Reshaping a minibinder against an Anaeroplasma ACT domain protein

The target was an ACT domain-containing protein from Anaeroplasma, possibly just one domain of it.

Target sequence: MIVNQLAIYTQNDKGNVYNILKILGDKKINIVSLNLADTEDFGILRLITEDNKAAQKALTDEGYMTTLTDLLSIMVKNEPGDLEKILKKLADAKVNIEYIYSYSKDGYTYILIKTDDLEATRKILE

Starting binder, 72 residues: EDKFSFSPKGLLKQVRSFKGDEKKLEGFKKIHKFFFEKNKEEMSEEEIEEFEREFKKAAKEAEEEIERRRRQ

In silico complex, binder last:
């Protein structure tokens, strides 16, 4: 499945993540998943929200630079080795994983994967 | 596909919030460079020109505020 992610580029100053979340909360935009990737110089806040276009507009209006990005979403069973099998297929196919994270909703776990070619990656995993 | 977004008015609002903090301006410039390099191949020439023009305008305002505060 393909899901859409909102990425927000933010300075590493105290309270910047809080400010972003407050803006979204004031707009009543629910957040499904959150991941913060820190670099030495700035952070990238990666969100799955229930309304990414409204979230993007709200944050862009406040001066944040943002990107909407498609990710591959894979539902994983609660069995040992399921994620390992997926990652082995990608490694064998020499797929570059830019980043990976997960979230849980309604008793299911979803693995989110960014690669250079999501459609090719999806076909490998079928 | 990736869909970048920025707002000229938003950029000005953000640099004004720096209140002459040089570290915040430095971070802002690094974010701009990374964001542009990440998205430039999906930008039209007109979008590139607008993005760079509006960023330079906002950065210049912040630089002038830093200089003004140094004289005080």
């Amino acid at each position: 499945m393909i899901v859409n992610q909102l990425a927000i580029y933010t300075q590493n100053d105290k309270g910047n993540v809080y400010n972003i979340l407050k803006i979204l909360g004031d707009k009543k935009i629910n957040i499904v998943s959150l991941n913060l990737a820190d670099t030495e110089d700035f952070g990238i806040l990666r969100l799955i929200t229930e309304d990414n276009k409204a979230a993007q507009k709200a944050l862009t209006d406040e001066g944040y630079m943002t990107t909407l990005t498609d990710l591959l979403s894979i539902m994983v069973k609660n069995e040992p080795g399921d994620l390992e099998k997926i990652l082995k297929k990608l490694a064998d196919a020499k797929v570059n994983i830019e980043y990976i994270y997960s979230y849980s909703k309604d008793g299911y776990t979803y693995i989110l994967i960014k690669t250079d070619d999501l459609e090719a990656t999806r076909k490998i995993l079928e | 596909e990736d869909k970048f977004s920025f707002s000229p008015k938003g950029l000005l609002k953000q640099v004004r919030s720096f209140k002459g903090d040089e570290k915040k301006l430095e971070g802002f410039k690094k974010i701009h460079k990374f964001f542009f390099e990440k998205n430039k191949e999906e930008m039209s020439e007109e979008e590139i020109e607008e993005f760079e023009r509006e960023f330079k305008k906002a950065a210049k305002e912040a630089e002038e505020e830093i200089e003004r505060r140094r004289r005080q």

The site on the target spanned strand residues Y9, T10, I44, M65 to L68 and D70, a helix carrying K53, Q56 and T60 to E62, and loop residues Q11, D41, F42, G63 and Y64. All structures and effects were computed, not measured. Each mutant of the binder was compared with its parent, the best design up to that point.

Mutant 1. F to A at position 6 came with F to Y at position 28. F6 had grazed target T60, and F28 had rested on target M65. The computed outcome was flat for binding, so the parent stayed. Y28 kept M65 and hydrogen-bonded to the target's G63 backbone, with no net benefit for the pair.

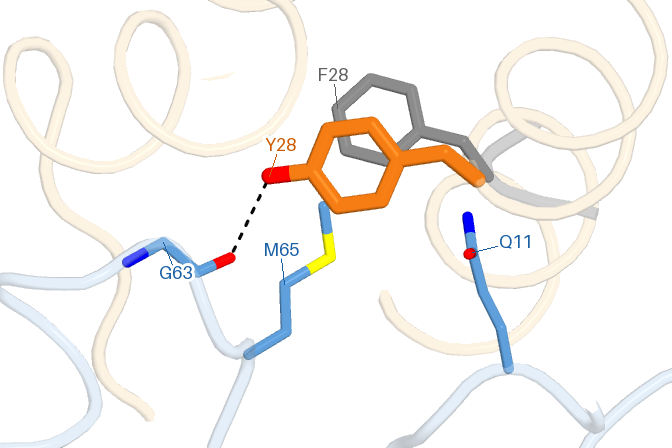
F to Y at position 28 near target Q11, G63 and M65, with the old side chain gray, the new one orange and target residues blue. Each close-up shows one of several predicted models, with close polar atoms joined by dashes; only those that persist from model to model count as bonds in the text.

Mutant 2. F to A at position 4 accompanied F to G at position 18. F4 had brushed target Q56, T66 and T67, and F18 target Q11. The predicted hold loosened, and both were dropped. Little direct contact was lost, so removing the rings may have unsettled the binder's own fold.

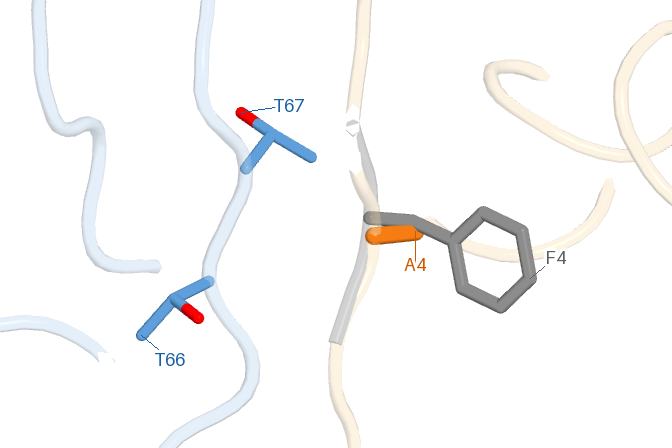
F to A at position 4, with target T66 and T67.

Mutant 3. F to L at position 51 altered a third-helix residue lying against target M65. This seemed to leave predicted affinity where it was, and the parent stood. L51 made no lasting target contact, but binder H32 now met M65, perhaps compensating.

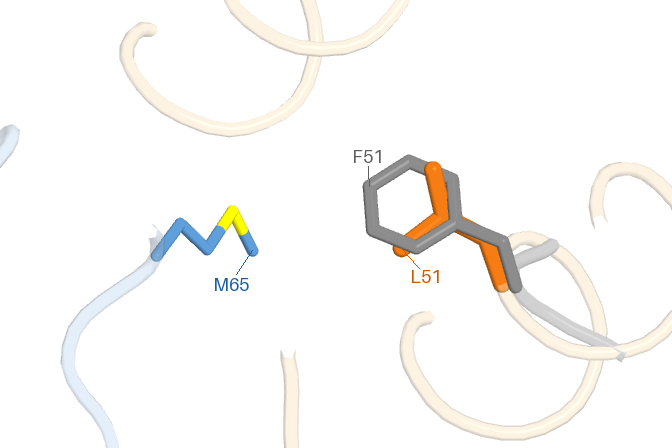
F to L at position 51, with target M65.

Mutant 4. K to R at position 24 changed a residue with a backbone hydrogen bond to target Q11. Modelled binding persisted about unchanged, and lysine stayed. R24 kept that bond and added a salt bridge to target D13, possibly too exposed to water to count for much.

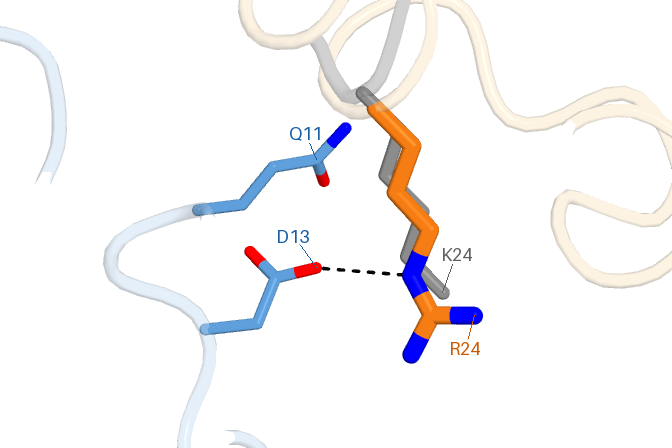
K to R at position 24, with target Q11 and D13.

Mutant 5. Q to M at position 14 replaced a first-helix residue nestled against target G63. The substitution helped predicted binding, and this mutant became the parent. M14 covered both G63 and Y64 of the target, while binder F55 gained target M65. A long, flexible side chain apparently suited this loop.

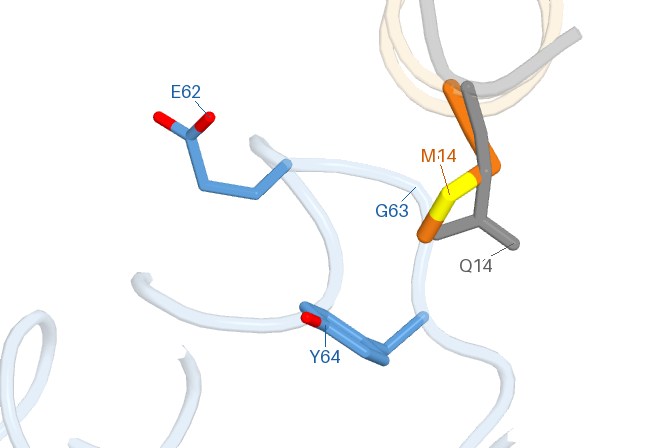
Q to M at position 14, with target E62, G63 and Y64.

Mutant 6. E to S at position 1 was paired with I to V at position 31. E1 had made a backbone hydrogen bond to target D70, and I31 had touched target Y9, T10, Q11 and F42. The computed result was positive for binding, and both carried forward. S1 had no stable contact, while V31 traded F42 for M65. A smaller hydrophobe may have seated better, or losing an acid near D70 may have helped.

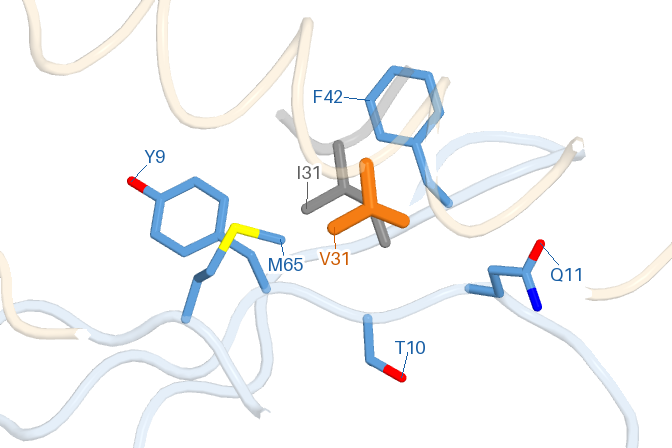
I to V at position 31, with target Y9, T10, Q11, F42 and M65.

Mutant 7. G to P at position 10 came with K to D at position 38. G10 had skimmed target T60 through G63, while K38 had lain on target Y9 and I44 and paired with E98. The modelled grip became much looser, and neither was kept. P10 pressed on T60 and D61, and D38 hydrogen-bonded to Y9 but lost I44 and E98. Crowding, helix strain from proline or the charge reversal could have been responsible.

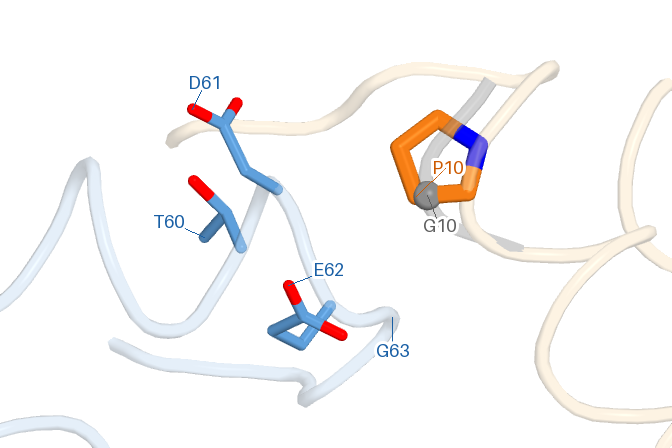
G to P at position 10, with target T60 through G63.

Mutant 8. K to E at position 3 reversed the charge of a residue bonded backbone to backbone with target L68. Predicted affinity appeared level, so the parent remained. E3 kept that bond and gained contacts including a salt bridge to target K53. The backbone pairing probably mattered more than the charge.

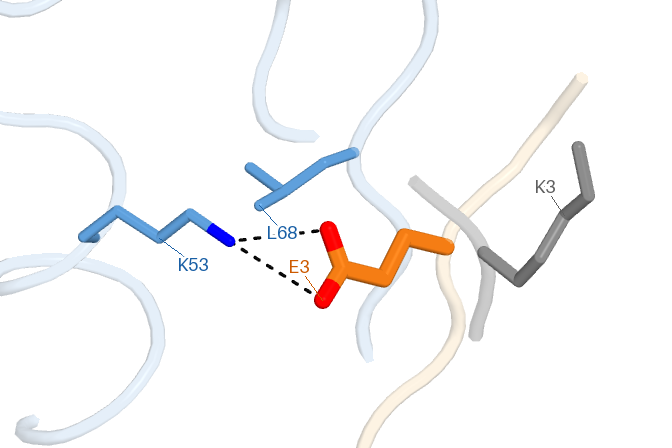
K to E at position 3, with target K53 and L68.

Mutant 9. M to N at position 14 exchanged the side chain covering target G63 and Y64. Computed binding deteriorated sharply, and methionine stayed. N14 offered only a hydrogen bond to the G63 backbone. Asparagine, shorter than either glutamine or methionine, probably could not lie across the loop.

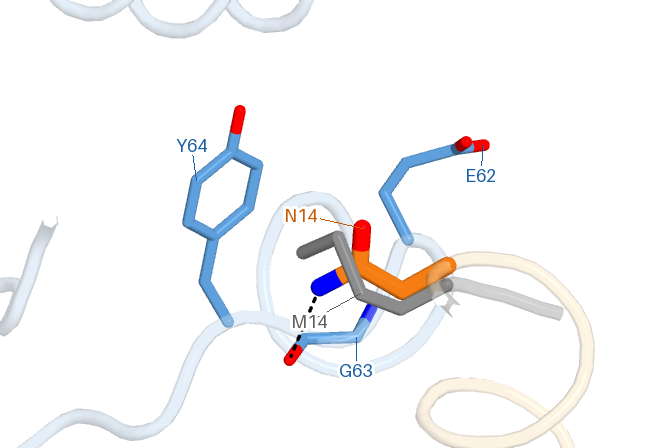
M to N at position 14, with target E62, G63 and Y64.

Mutant 10. F to A at position 34 removed a ring that had touched target Y9, F42 and I44. This helped modelled binding, giving a new parent. A34 touched only F42, and binder F28 regained target M65. The ring may have crowded an already aromatic patch, keeping the second helix from settling.

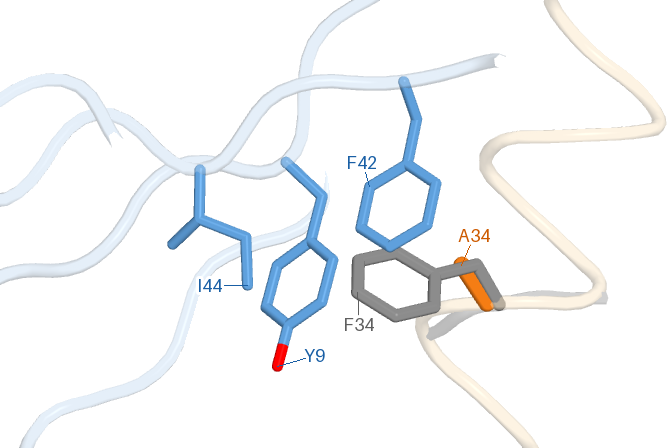
F to A at position 34, with target Y9, F42 and I44.

Mutant 11. S to N at position 7 accompanied K to E at position 38. S7 had leaned on target T60, and K38 on target Y9, F42 and I44. The computed effect was neutral, and neither was adopted. N7 added a hydrogen bond to target D61, while E38 bonded to Y9 but lost F42 and I44. An acid thus seemed tolerable here, shifting suspicion in mutant 7 toward the proline.

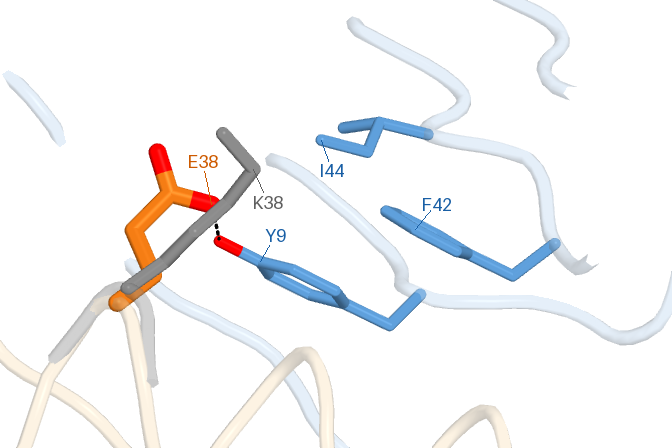
K to E at position 38, with target Y9, F42 and I44.

Mutant 12. F to K at position 18 was combined with G to I at position 27. Both original residues had only grazed target Q11. The predicted hold was far looser, and the parent stayed. K18 found no steady partner, I27 pushed against Q11, and binder K30 lost its salt bridge to target D41. Bulk at 27 may have displaced the helix, though F18 had also been removed in the weaker mutant 2.

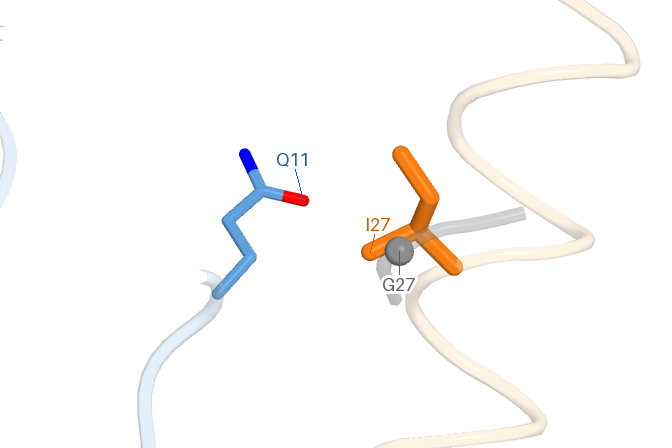
G to I at position 27, with target Q11.

Mutant 13. G to S at position 10 came with F to L at position 51. G10 had lain lightly along target T60 through G63, and F51 against target M65. Predicted affinity came out much lower, and both were discarded. S10 hydrogen-bonded to the T60 and D61 backbone, but neighboring binder S7 and K13 lost packing, and L51 scarcely reached M65. Since leucine alone had been neutral in an earlier parent, serine was the likelier cause.

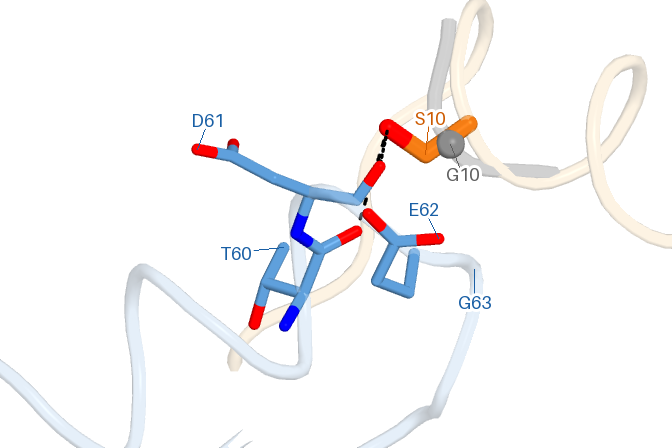
G to S at position 10, with target T60 through G63.

Mutant 14. F to D at position 35 replaced a ring seated among target Y9, M65, T66 and T67. Modelled binding fell steeply, and phenylalanine stayed. The mutant could not be placed reliably on the target, so its contacts were unknown. Swapping a hydrophobic anchor for a charge that is costly to bury would plausibly explain the loss.

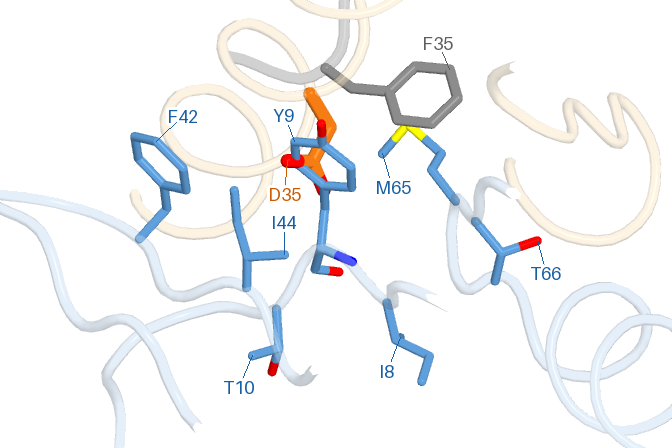
F to D at position 35, laid onto the parent's pose, with target Y9, M65, T66 and neighbors.

Mutant 15. D to V at position 2 removed a salt bridge with target K53. This neither helped nor hurt predicted binding, and the parent was retained. V2 lay against target T67 instead, perhaps an even trade at the binder's edge.

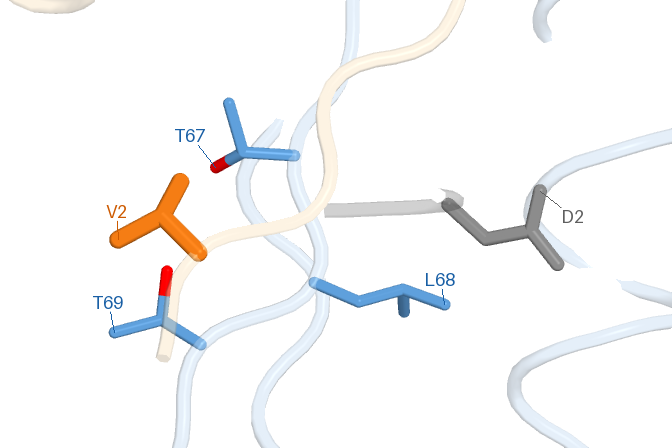
D to V at position 2, with the parent laid onto the new pose, near target T67, L68 and T69.

Mutant 16. S to T at position 5 was paired with M to Q at position 14. S5 had touched target Q56 and bonded backbone to backbone with T66, and M14 had covered target G63 and Y64. The computed outcome was positive for binding, and this became the parent. T5 kept only Q56, while Q14 lay on G63 and bonded to the E62 backbone. Binder D2 and K3 gained backbone hydrogen bonds to target K53, Q56 and T67. Methionine had beaten glutamine earlier, so threonine may have helped by repositioning the N-terminal loop, but it was never tested alone.

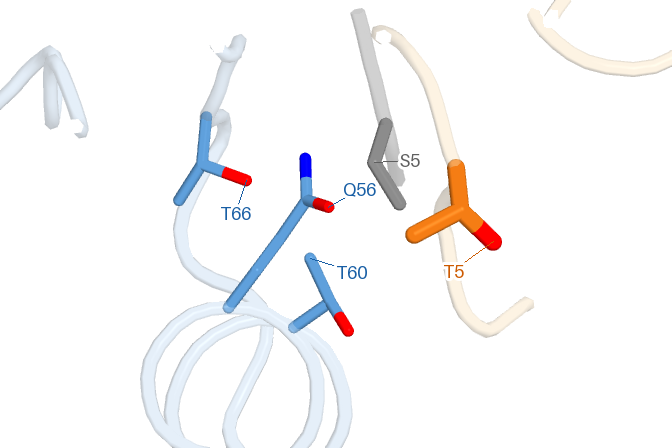
S to T at position 5, with target Q56, T60 and T66.

Mutant 17. G to Y at position 10 changed the residue skirting target T60 through G63. The predicted grip was far looser, and glycine stayed. Y10 met target D61, but the bonds just gained by binder D2 and K3 disappeared. Together with proline and serine, this suggested there was little room for any side chain.

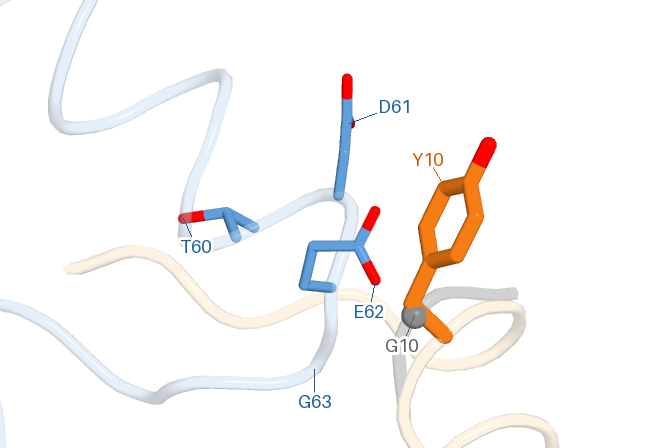
G to Y at position 10, with target T60 through G63.

The best design was mutant 16, with a confidently modelled interface and far better predicted binding than the start. It carried S1, T5, V31 and A34, with position 14 back at glutamine.

Final binder: SDKFTFSPKGLLKQVRSFKGDEKKLEGFKKVHKAFFEKNKEEMSEEEIEEFEREFKKAAKEAEEEIERRRRQ

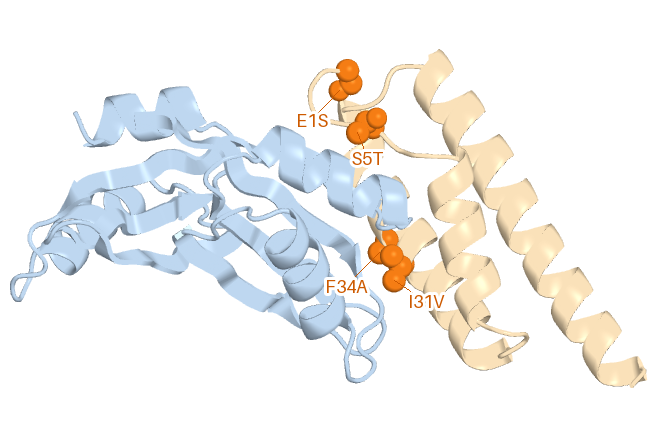
The final complex, with the target pale blue, the binder pale orange and side chains that differ from the start as orange spheres.

For this target, the predictions favored a hydrophobic second helix anchored by binder F35 against target Y9 and M65 to T67. Beside that anchor they preferred less bulk: alanine at 34 and, tested only in a pair, valine at 31. Binder F28, H32, F51 and F55 surrounded target M65, although F51 was replaceable on its own.

Along the first helix, they favored glycine at 10 and a long side chain, methionine or glutamine, at 14 over target G63. The N-terminal loop did best with threonine at 5 and backbone bonds to target K53, Q56, T67 and L68, while new salt bridges at the rim brought no predicted gain.

The predictions argued against aspartate at 35, asparagine at 14 and replacing G10. Less certainly, since these changes came only in pairs, they discouraged removing F4 or F18 and adding bulk at 27.